Scientist: The target is D-alanyl carrier protein from Bacillota: MDDIKQKVRSFLSKNKSTEQIKDDDDLFEKGFVDSLFSLQLIMYLEKEFRLRIKNKDINEDNFCSIDKIAETVTRLKKK

The starting antibody Fv, numbered sequentially along each chain, is: VH: QVQLQQSGAELMKPGASVKISCKATGYTSRSLVIAWVKQRPGHGLEWIGEIFIGNGKTNYNEKFKGKATFTADTSSNTAYMQLSSLTSEDSAVYYCARLEGLLGQFDYWGQGTTLTVSS VL: DIQMTQTTSSLSASLGDRVTISCRASQDIFKFLNWYQQKPDGTVKLLIYYADVLHSGVPSRFSGSGSGTDYSLTISNLEQEDIATYFCQQGFTKPRTFGGGTKLEIK

Predicted structure:
């Protein structure tokens, strides 16, 4: 979980500083996510964690924060 | 489940301004993005823009800059759209809808507000 | 701006039929394609998002498919309540844009 969060923060930091971002902050409200970024995030997660993210898993509730992304990755890795 | 309730129909004269409201209830998320959509017969559906209720950030379709102005009241979870300098071209049904930020869908819609502009 | 084209503006079918409604984008939208139903009374609901994911509460007789620039909505086992106009919409870029709509009527 913490390792997953650190990797996600590192990915997010390539475009914007994450110093002011809490793990439960809404990434869309903070301006981190648009359509192109959504594609890049999904591709990064699949490669980094060696998992498949199905279309039905791609929604705001699963990816709106660092916490939610980590929970989603953890869930998908167990399948 | 989110529900969006819009203010009632409006009959306006050219040159006036009107303010349409969209109140969200049943929403449990910390953040709400409300989009506005115009529908005229023969012109289909047009995205006007959106507002982040939590921080007031806006995105406007360039076509509607100067026509539409968005505001919000965070305490009541209500978004507002003001249309200025009304003409007959502004006669339409206006919807508010909740914008899902990851994939850009409108997952919940208000009932629509009919605006009629006539002399 | 990305144009969304629904070449069929009106479609007539019988109860129990399977119908397919097409939508084309002027450029790749990477499955950021959503489908909406507008009933005659003006009520609008999301049916399908991300090309093929069924929105909560939508009957399973609705399905979506496509990628790139070409997308479709399929309605199986057509019912009277499916009388509506169907719109596609791309969620990939701003301005967010809709297809012109396909009005479905039942004979």
């Amino acid at each position: 979980m913490d390792d997953i969060k650190q990797k996600v923060r590192s990915f997010l930091s390539k475009n914007k500083s994450t110093e002011q971002i809490k793990d439960d902050d809404d990434l869309f409200e903070k301006g981190f996510v648009d359509s192109l970024f959504s594609l890049q995030l999904i591709m990064y997660l699949e490669k980094e964690f060696r998992l498949r993210i199905k279309n039905k898993d791609i929604n705001e509730d699963n990816f709106c924060s660092i916490d939610k992304i980590a929970e989603t990755v953890t869930r998908l890795k167990k399948k | 489940q989110v529900q969006l309730q819009q203010s009632g129909a409006e009959l306006m004269k050219p040159g006036a301004s009107v303010k349409i409201s969209c109140k969200a209830t049943g929403y449990t998320s910390r953040s709400l993005v409300i989009a506005w959509v115009k529908q005229r017969p023969g012109h289909g559906l047009e995205w006007i823009g959106e507002i982040f209720i939590g921080n007031g950030k806006t995105n406007y379709n360039e076509k509607f800059k100067g026509k539409a102005t968005f505001t919000a009241d965070t305490s009541s979870n209500t978004a507002y759209m003001q249309l200025s300098s009304l003409t007959s071209e502004d006669s339409a049904v206006y919807y508010c809808a909740r914008l899902e930020g990851l994939l850009g869908q409108f997952d919940y819609w208000g009932q629509g507000t009919t605006l009629t502009v006539s002399s | 701006d990305i144009q969304m084209t629904q070449t069929t503006s009106s479609l007539s079918a019988s109860l129990g039929d399977r119908v397919t409604i097409s939508c084309r984008a002027s450029q790749d939208i990477f499955k950021f394609l959503n489908w909406y139903q507008q009933k005659p009374d003006g009520t609008v609901k999301l049916l399908i998002y991300y090309a093929d994911v069924l929105h909560s509460g939508v009957p399973s007789r609705f399905s979506g498919s496509g990628s790139g620039t070409d997308y479709s909505l399929t309605i199986s086992n057509l019912e009277q309540e499916d009388i509506a106009t169907y719109f596609c919409q791309q969620g990939f870029t701003k301005p967010r844009t809709f297809g012109g709509g396909t009005k479905l009527e039942i004979k």

All structures and binding effects here are computed predictions, with no experimental measurements behind them.

What does the first step, VH G101Q + VL K31N, do?

Colleague: It is predicted to boost binding and becomes the baseline. VH Q101 keeps glycine's backbone hydrogen bond to target E60 and adds a side chain against target F28. VL N31 gives up only a faint contact with target N55, while VH F52 leaves target E29. The added packing plausibly helps, though neither mutation is isolated.

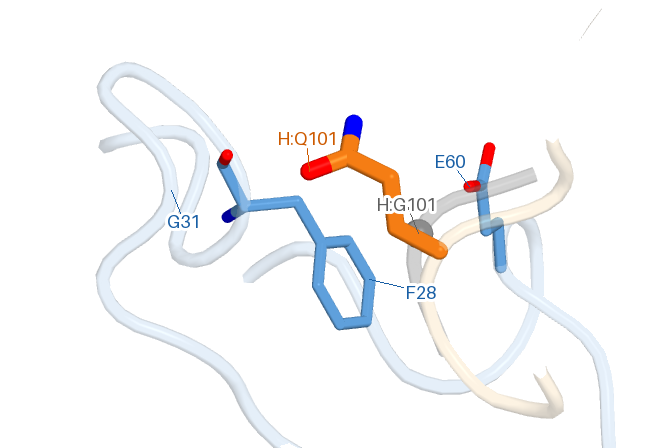
VH G101Q is shown with the old side chain gray, the new one orange, and target F28, G31 and E60 blue. Dashes in these pictures mark polar contacts in a single prediction; some don't hold up in repeat predictions, and the text doesn't count them.

Scientist: What about VH K57N + VH Q101G?

Colleague: That is predicted to diminish binding, so the baseline stays. Neither residue at VH 57 holds a lasting contact, while restoring glycine removes the packing against target F28. This supports a role for the glutamine.

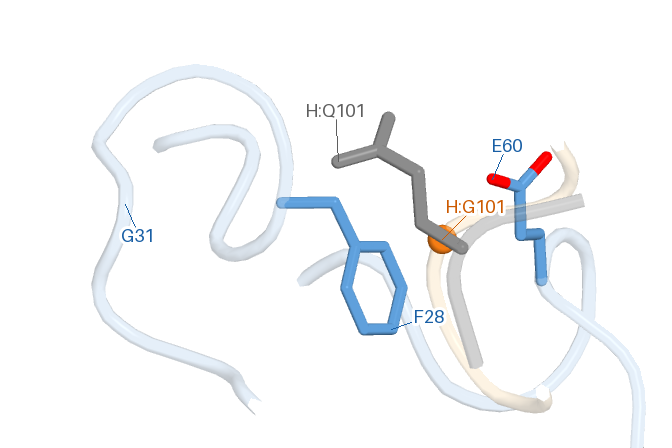
VH Q101G is shown near target F28, G31 and E60.

Scientist: And VH N55D + VH E100N + VH L102I?

Colleague: Together they are predicted to diminish binding. VH N100 removes a negative charge beside target E60 but loses a hydrogen bond to its backbone. VH I102, branching nearer the backbone, stops packing against target S38, and VH D55 brings an acid near target E29. Any of these could contribute.

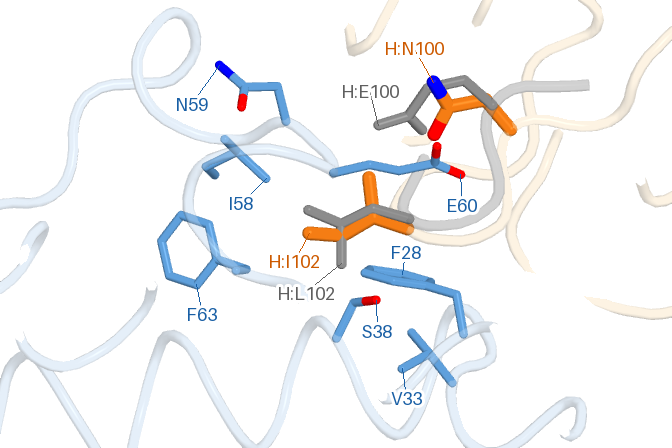
VH L102I + VH E100N appear with target F28, S38, I58, E60 and F63.

Scientist: How does VL F92L fare?

Colleague: It is predicted to boost binding and is carried forward. In CDR-L3, phenylalanine contacts target S35 and L39, whereas leucine lies against target L36 and L39, probably a better fit for that nonpolar helical surface. Elsewhere, VH S31 gains a hydrogen bond to target E29, VH Q101 gains one to the target F28 backbone, and VH R30 trades a salt bridge with target D61 for one with D26.

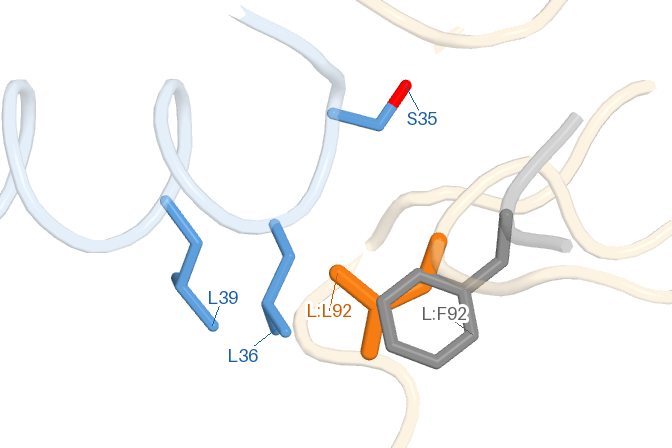
VL F92L is shown beside target S35, L36 and L39.

Scientist: What happens with VH R30T + VH Q101L + VH L103E?

Colleague: This step is predicted to diminish binding sharply. No reliable bound arrangement emerges, so the new contacts are unknown. It removes the arginine that pairs with target D26 and E60, the amide that bonds to target F28, and the leucine resting on target I58.

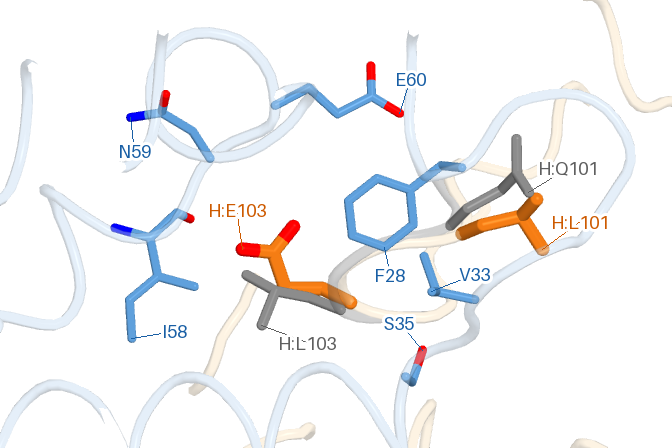
VH Q101L + VH L103E appear with target F28, S35, I58 and E60.

Scientist: And VH F52L + VL F32D + VL V53Y?

Colleague: These too are predicted to diminish binding greatly. VL F32 covers target S35, S38 and L39, but aspartate only grazes S35, so losing the ring is a likely cost. VH 52 shifts its contact from target G31 to E29, and VL Y53 keeps valine's partners, target N55 and K56.

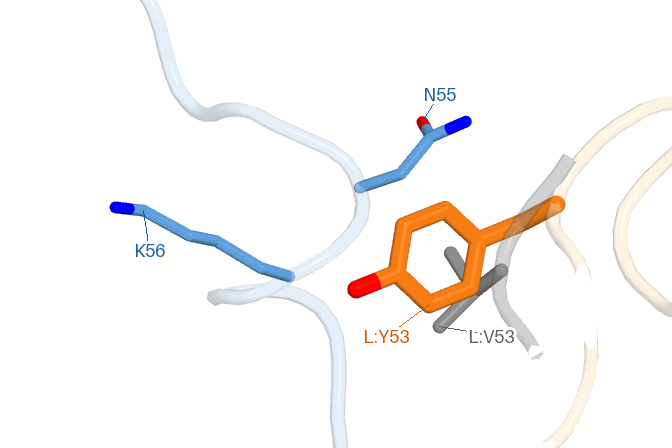
VL V53Y is shown beside target N55 and K56.

Scientist: What does VL F32H + VL V53Q do?

Colleague: The pair is predicted to diminish binding. Histidine, smaller and more polar than phenylalanine, merely brushes target S35, and glutamine loses target K56. Again, less of the target's helical surface is covered.

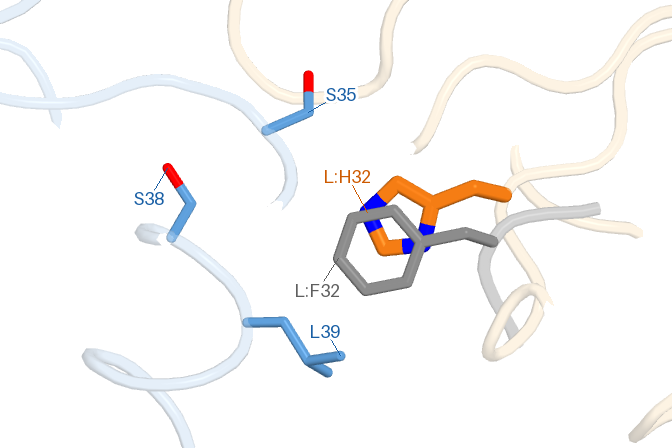
VL F32H appears with target S35, S38 and L39.

Scientist: How about VH N55H + VL Y50R + VL G91N?

Colleague: The prediction is diminished binding. VH H55 gains a hydrogen bond to the target F28 backbone, but VL R50 loses tyrosine's packing against target N55 and I58, and VL N91 loses glycine's backbone bond to target S35. The losses seem to outweigh the gains.

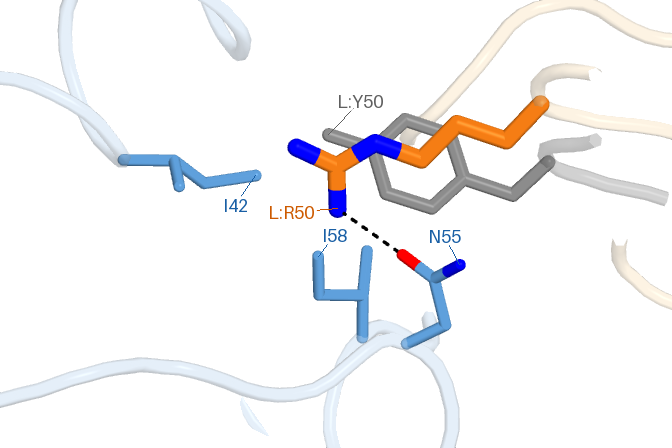
VL Y50R is shown near target I42, N55 and I58.

Scientist: And VH N55G + VL F32W?

Colleague: They are predicted to diminish binding. VH 55 remains marginal, while tryptophan reaches target I42 but leaves S35. Backbone hydrogen bonds from VH L102 to target S38 and VL Y50 to target N55 disappear, suggesting that the larger ring may disturb the fit.

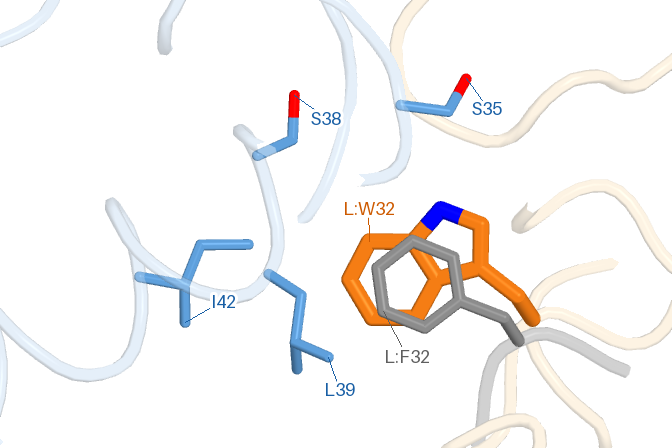
VL F32W appears with target S35, S38, L39 and I42.

Scientist: What follows from VH K57R + VH L103K + VL F30Y?

Colleague: Binding is predicted to diminish markedly. VH R57 bonds to the target backbone at F28 and E29, and VL Y30 still meets target L39. VH K103, however, replaces nonpolar packing on target I58 with a bond to its backbone, and a charge may be costly there.

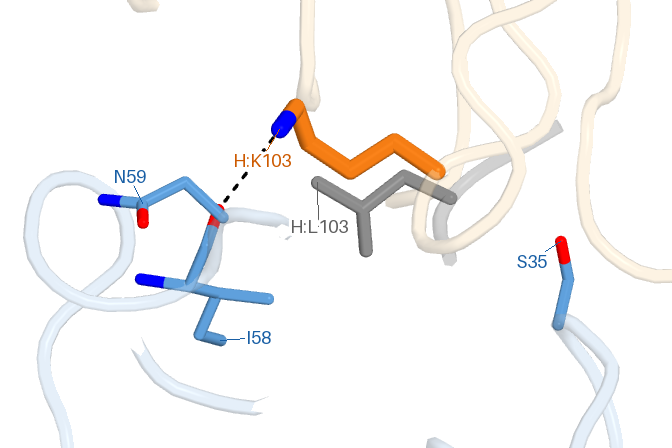
VH L103K is shown near target S35, I58 and N59.

Scientist: And VH L103W + VL F30V + VL D52Y?

Colleague: This combination is predicted to diminish binding steeply. VH W103 keeps target I58 and reaches L39, but the smaller VL V30 nearly loses that leucine. VL Y52 also forfeits aspartate's hydrogen bond to target N55. The extra bulk apparently does not compensate.

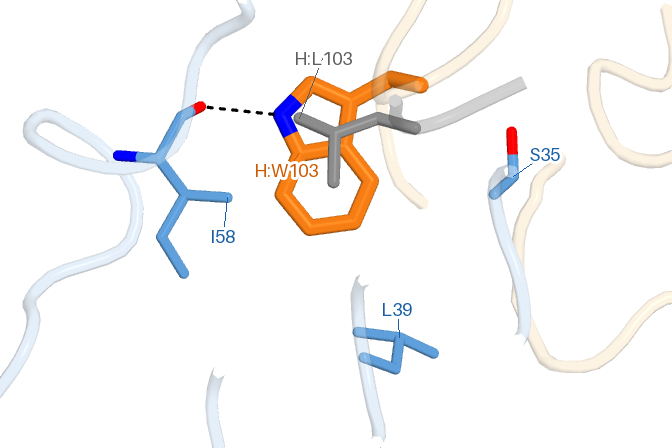
VH L103W appears with target S35, L39 and I58.

Scientist: What does VH R30P do alone?

Colleague: It is predicted to diminish binding sharply. This CDR-H1 arginine lies against target F28 and forms salt bridges with D26 and E60. Proline only skims target D26 and E29, leaving that acidic patch largely unattended, and neighboring VH S31 loses its hydrogen bonds to target E29.

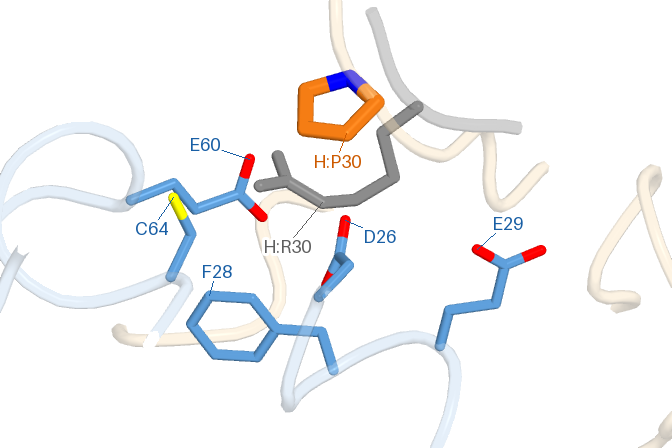
VH R30P is shown near target D26, F28, E29 and E60.

Scientist: How does VH L102Y + VL Y50F fare?

Colleague: Greatly diminished binding is predicted. VH Y102 keeps leucine's packing partners and adds target I42, but its backbone no longer bonds to target S35 and S38. VL F50 keeps its packing yet loses a backbone bond to target N55. Crowding is possible, though the contacts do not fully explain so large a drop.

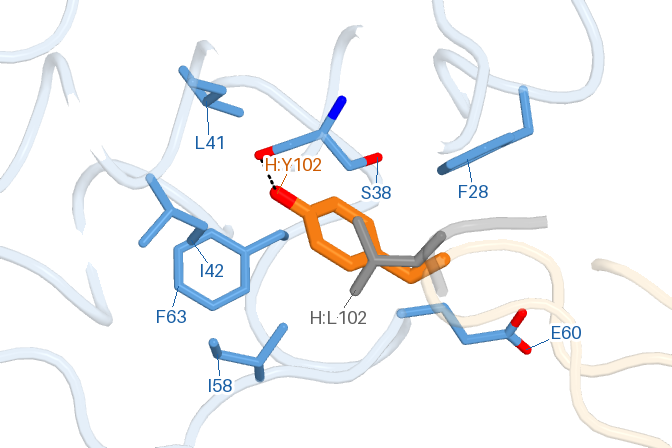
VH L102Y appears among target F28, S38, I42, I58 and F63.

Scientist: And VH L102T + VL L92K?

Colleague: That step is predicted to diminish binding. Small, polar threonine loses packing with target F28, S38, E60 and F63, while lysine abandons target L36 and L39. Both sites seem better served by leucine.

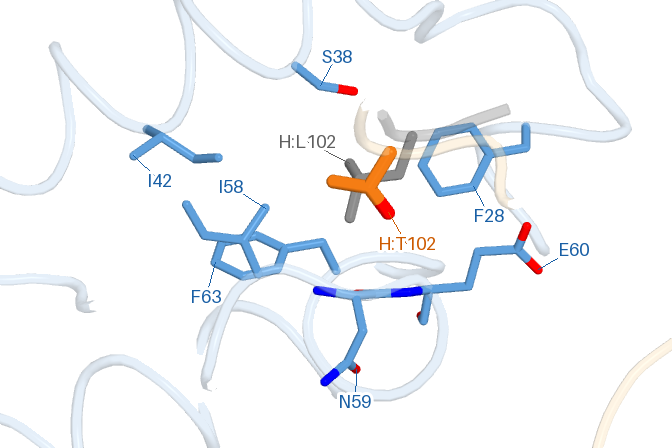
VH L102T is shown among target F28, S38, I58, N59 and F63.

Scientist: What about VH R30K + VH G104Q?

Colleague: They are predicted to diminish binding severely. Lysine keeps the charge but not the salt bridges to target D26 and E60. Glutamine rests against target S35 without glycine's backbone bond, and the antibody shifts on the target, perhaps to make room.

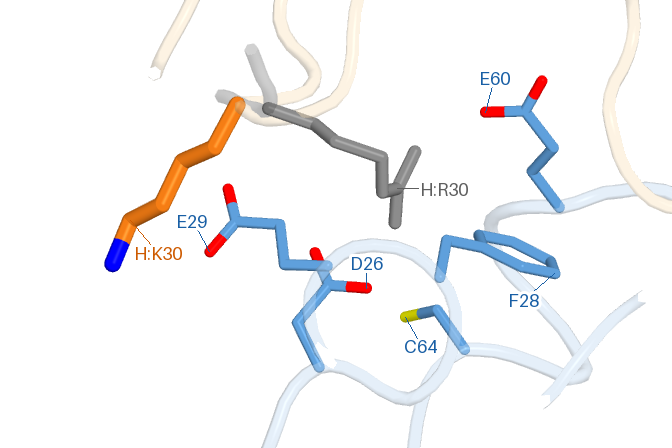
VH R30K appears with target D26, F28, E29 and E60.

Scientist: And VH R30V?

Colleague: It is predicted to diminish binding, though less than proline does. Valine loses the salt bridges but sits against target D26, F28, E60 and C64, which may soften the loss.

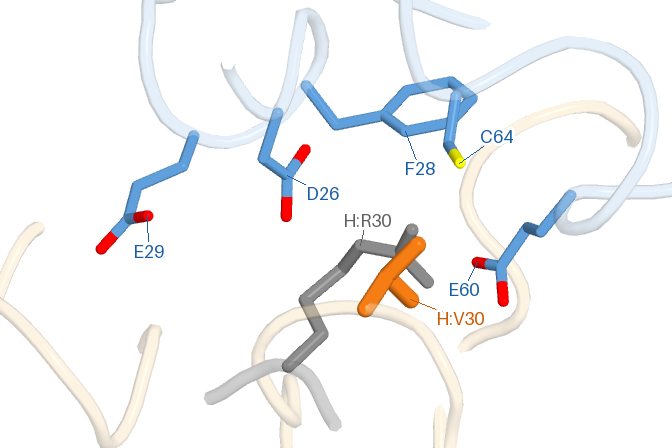
VH R30V is shown near target D26, F28, E60 and C64.

Scientist: What happens with VH R30P + VH F52W + VH E100Y?

Colleague: This step is predicted to boost binding and becomes the baseline. VH Y100 removes an acid beside target E60, packs against D26, F28, E29 and E60, and hydrogen-bonds to D26. VH W52 keeps target G31 and adds bonds to the F28 and E29 backbone, while VH R98 gains a salt bridge with target E29. VH P30 makes no lasting contact. Since proline alone is harmful, tyrosine plausibly takes over arginine's patch, but its share cannot be separated from tryptophan's.

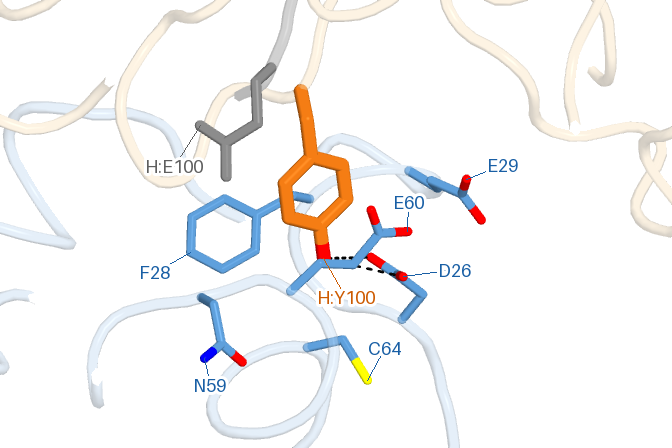
VH E100Y appears with target D26, F28, E29 and E60.

Scientist: Which design is best overall?

Colleague: This baseline, carrying VH R30P+F52W+E100Y+G101Q and VL K31N+F92L, which together are predicted to boost binding greatly over the start: VH: QVQLQQSGAELMKPGASVKISCKATGYTSPSLVIAWVKQRPGHGLEWIGEIWIGNGKTNYNEKFKGKATFTADTSSNTAYMQLSSLTSEDSAVYYCARLYQLLGQFDYWGQGTTLTVSS VL: DIQMTQTTSSLSASLGDRVTISCRASQDIFNFLNWYQQKPDGTVKLLIYYADVLHSGVPSRFSGSGSGTDYSLTISNLEQEDIATYFCQQGLTKPRTFGGGTKLEIK

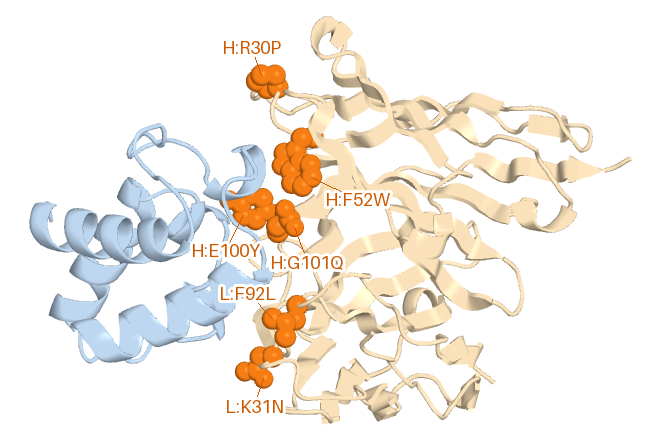
The final complex has the target pale blue, the binder pale orange, and side chains changed from the start as orange spheres.

Scientist: What does this target want from a binder?

Colleague: The predictions favor a nonpolar center, with VH L102 against target F28, I58 and F63, and VH L103 against I58. On the target helix spanning S35 to L39, they favor phenylalanines at VL 30 and 32 and leucine at VL 92, with glycines at VH 104 and VL 91 offering backbone bonds to target S35. VL Y50 and D52 hold target N55.

Around target D26, E29 and E60, they favor packing combined with polar bonds, supplied by VH R30 or, better, by the combination containing VH Y100 and W52, supported by VH R98. In that setting VH Q101 meets target D34 and S35.

They disfavor charges on the nonpolar contacts, resizing VH L102 or VL F32, and vacating the acidic patch without a replacement, although most of these lessons rest on mutations made together.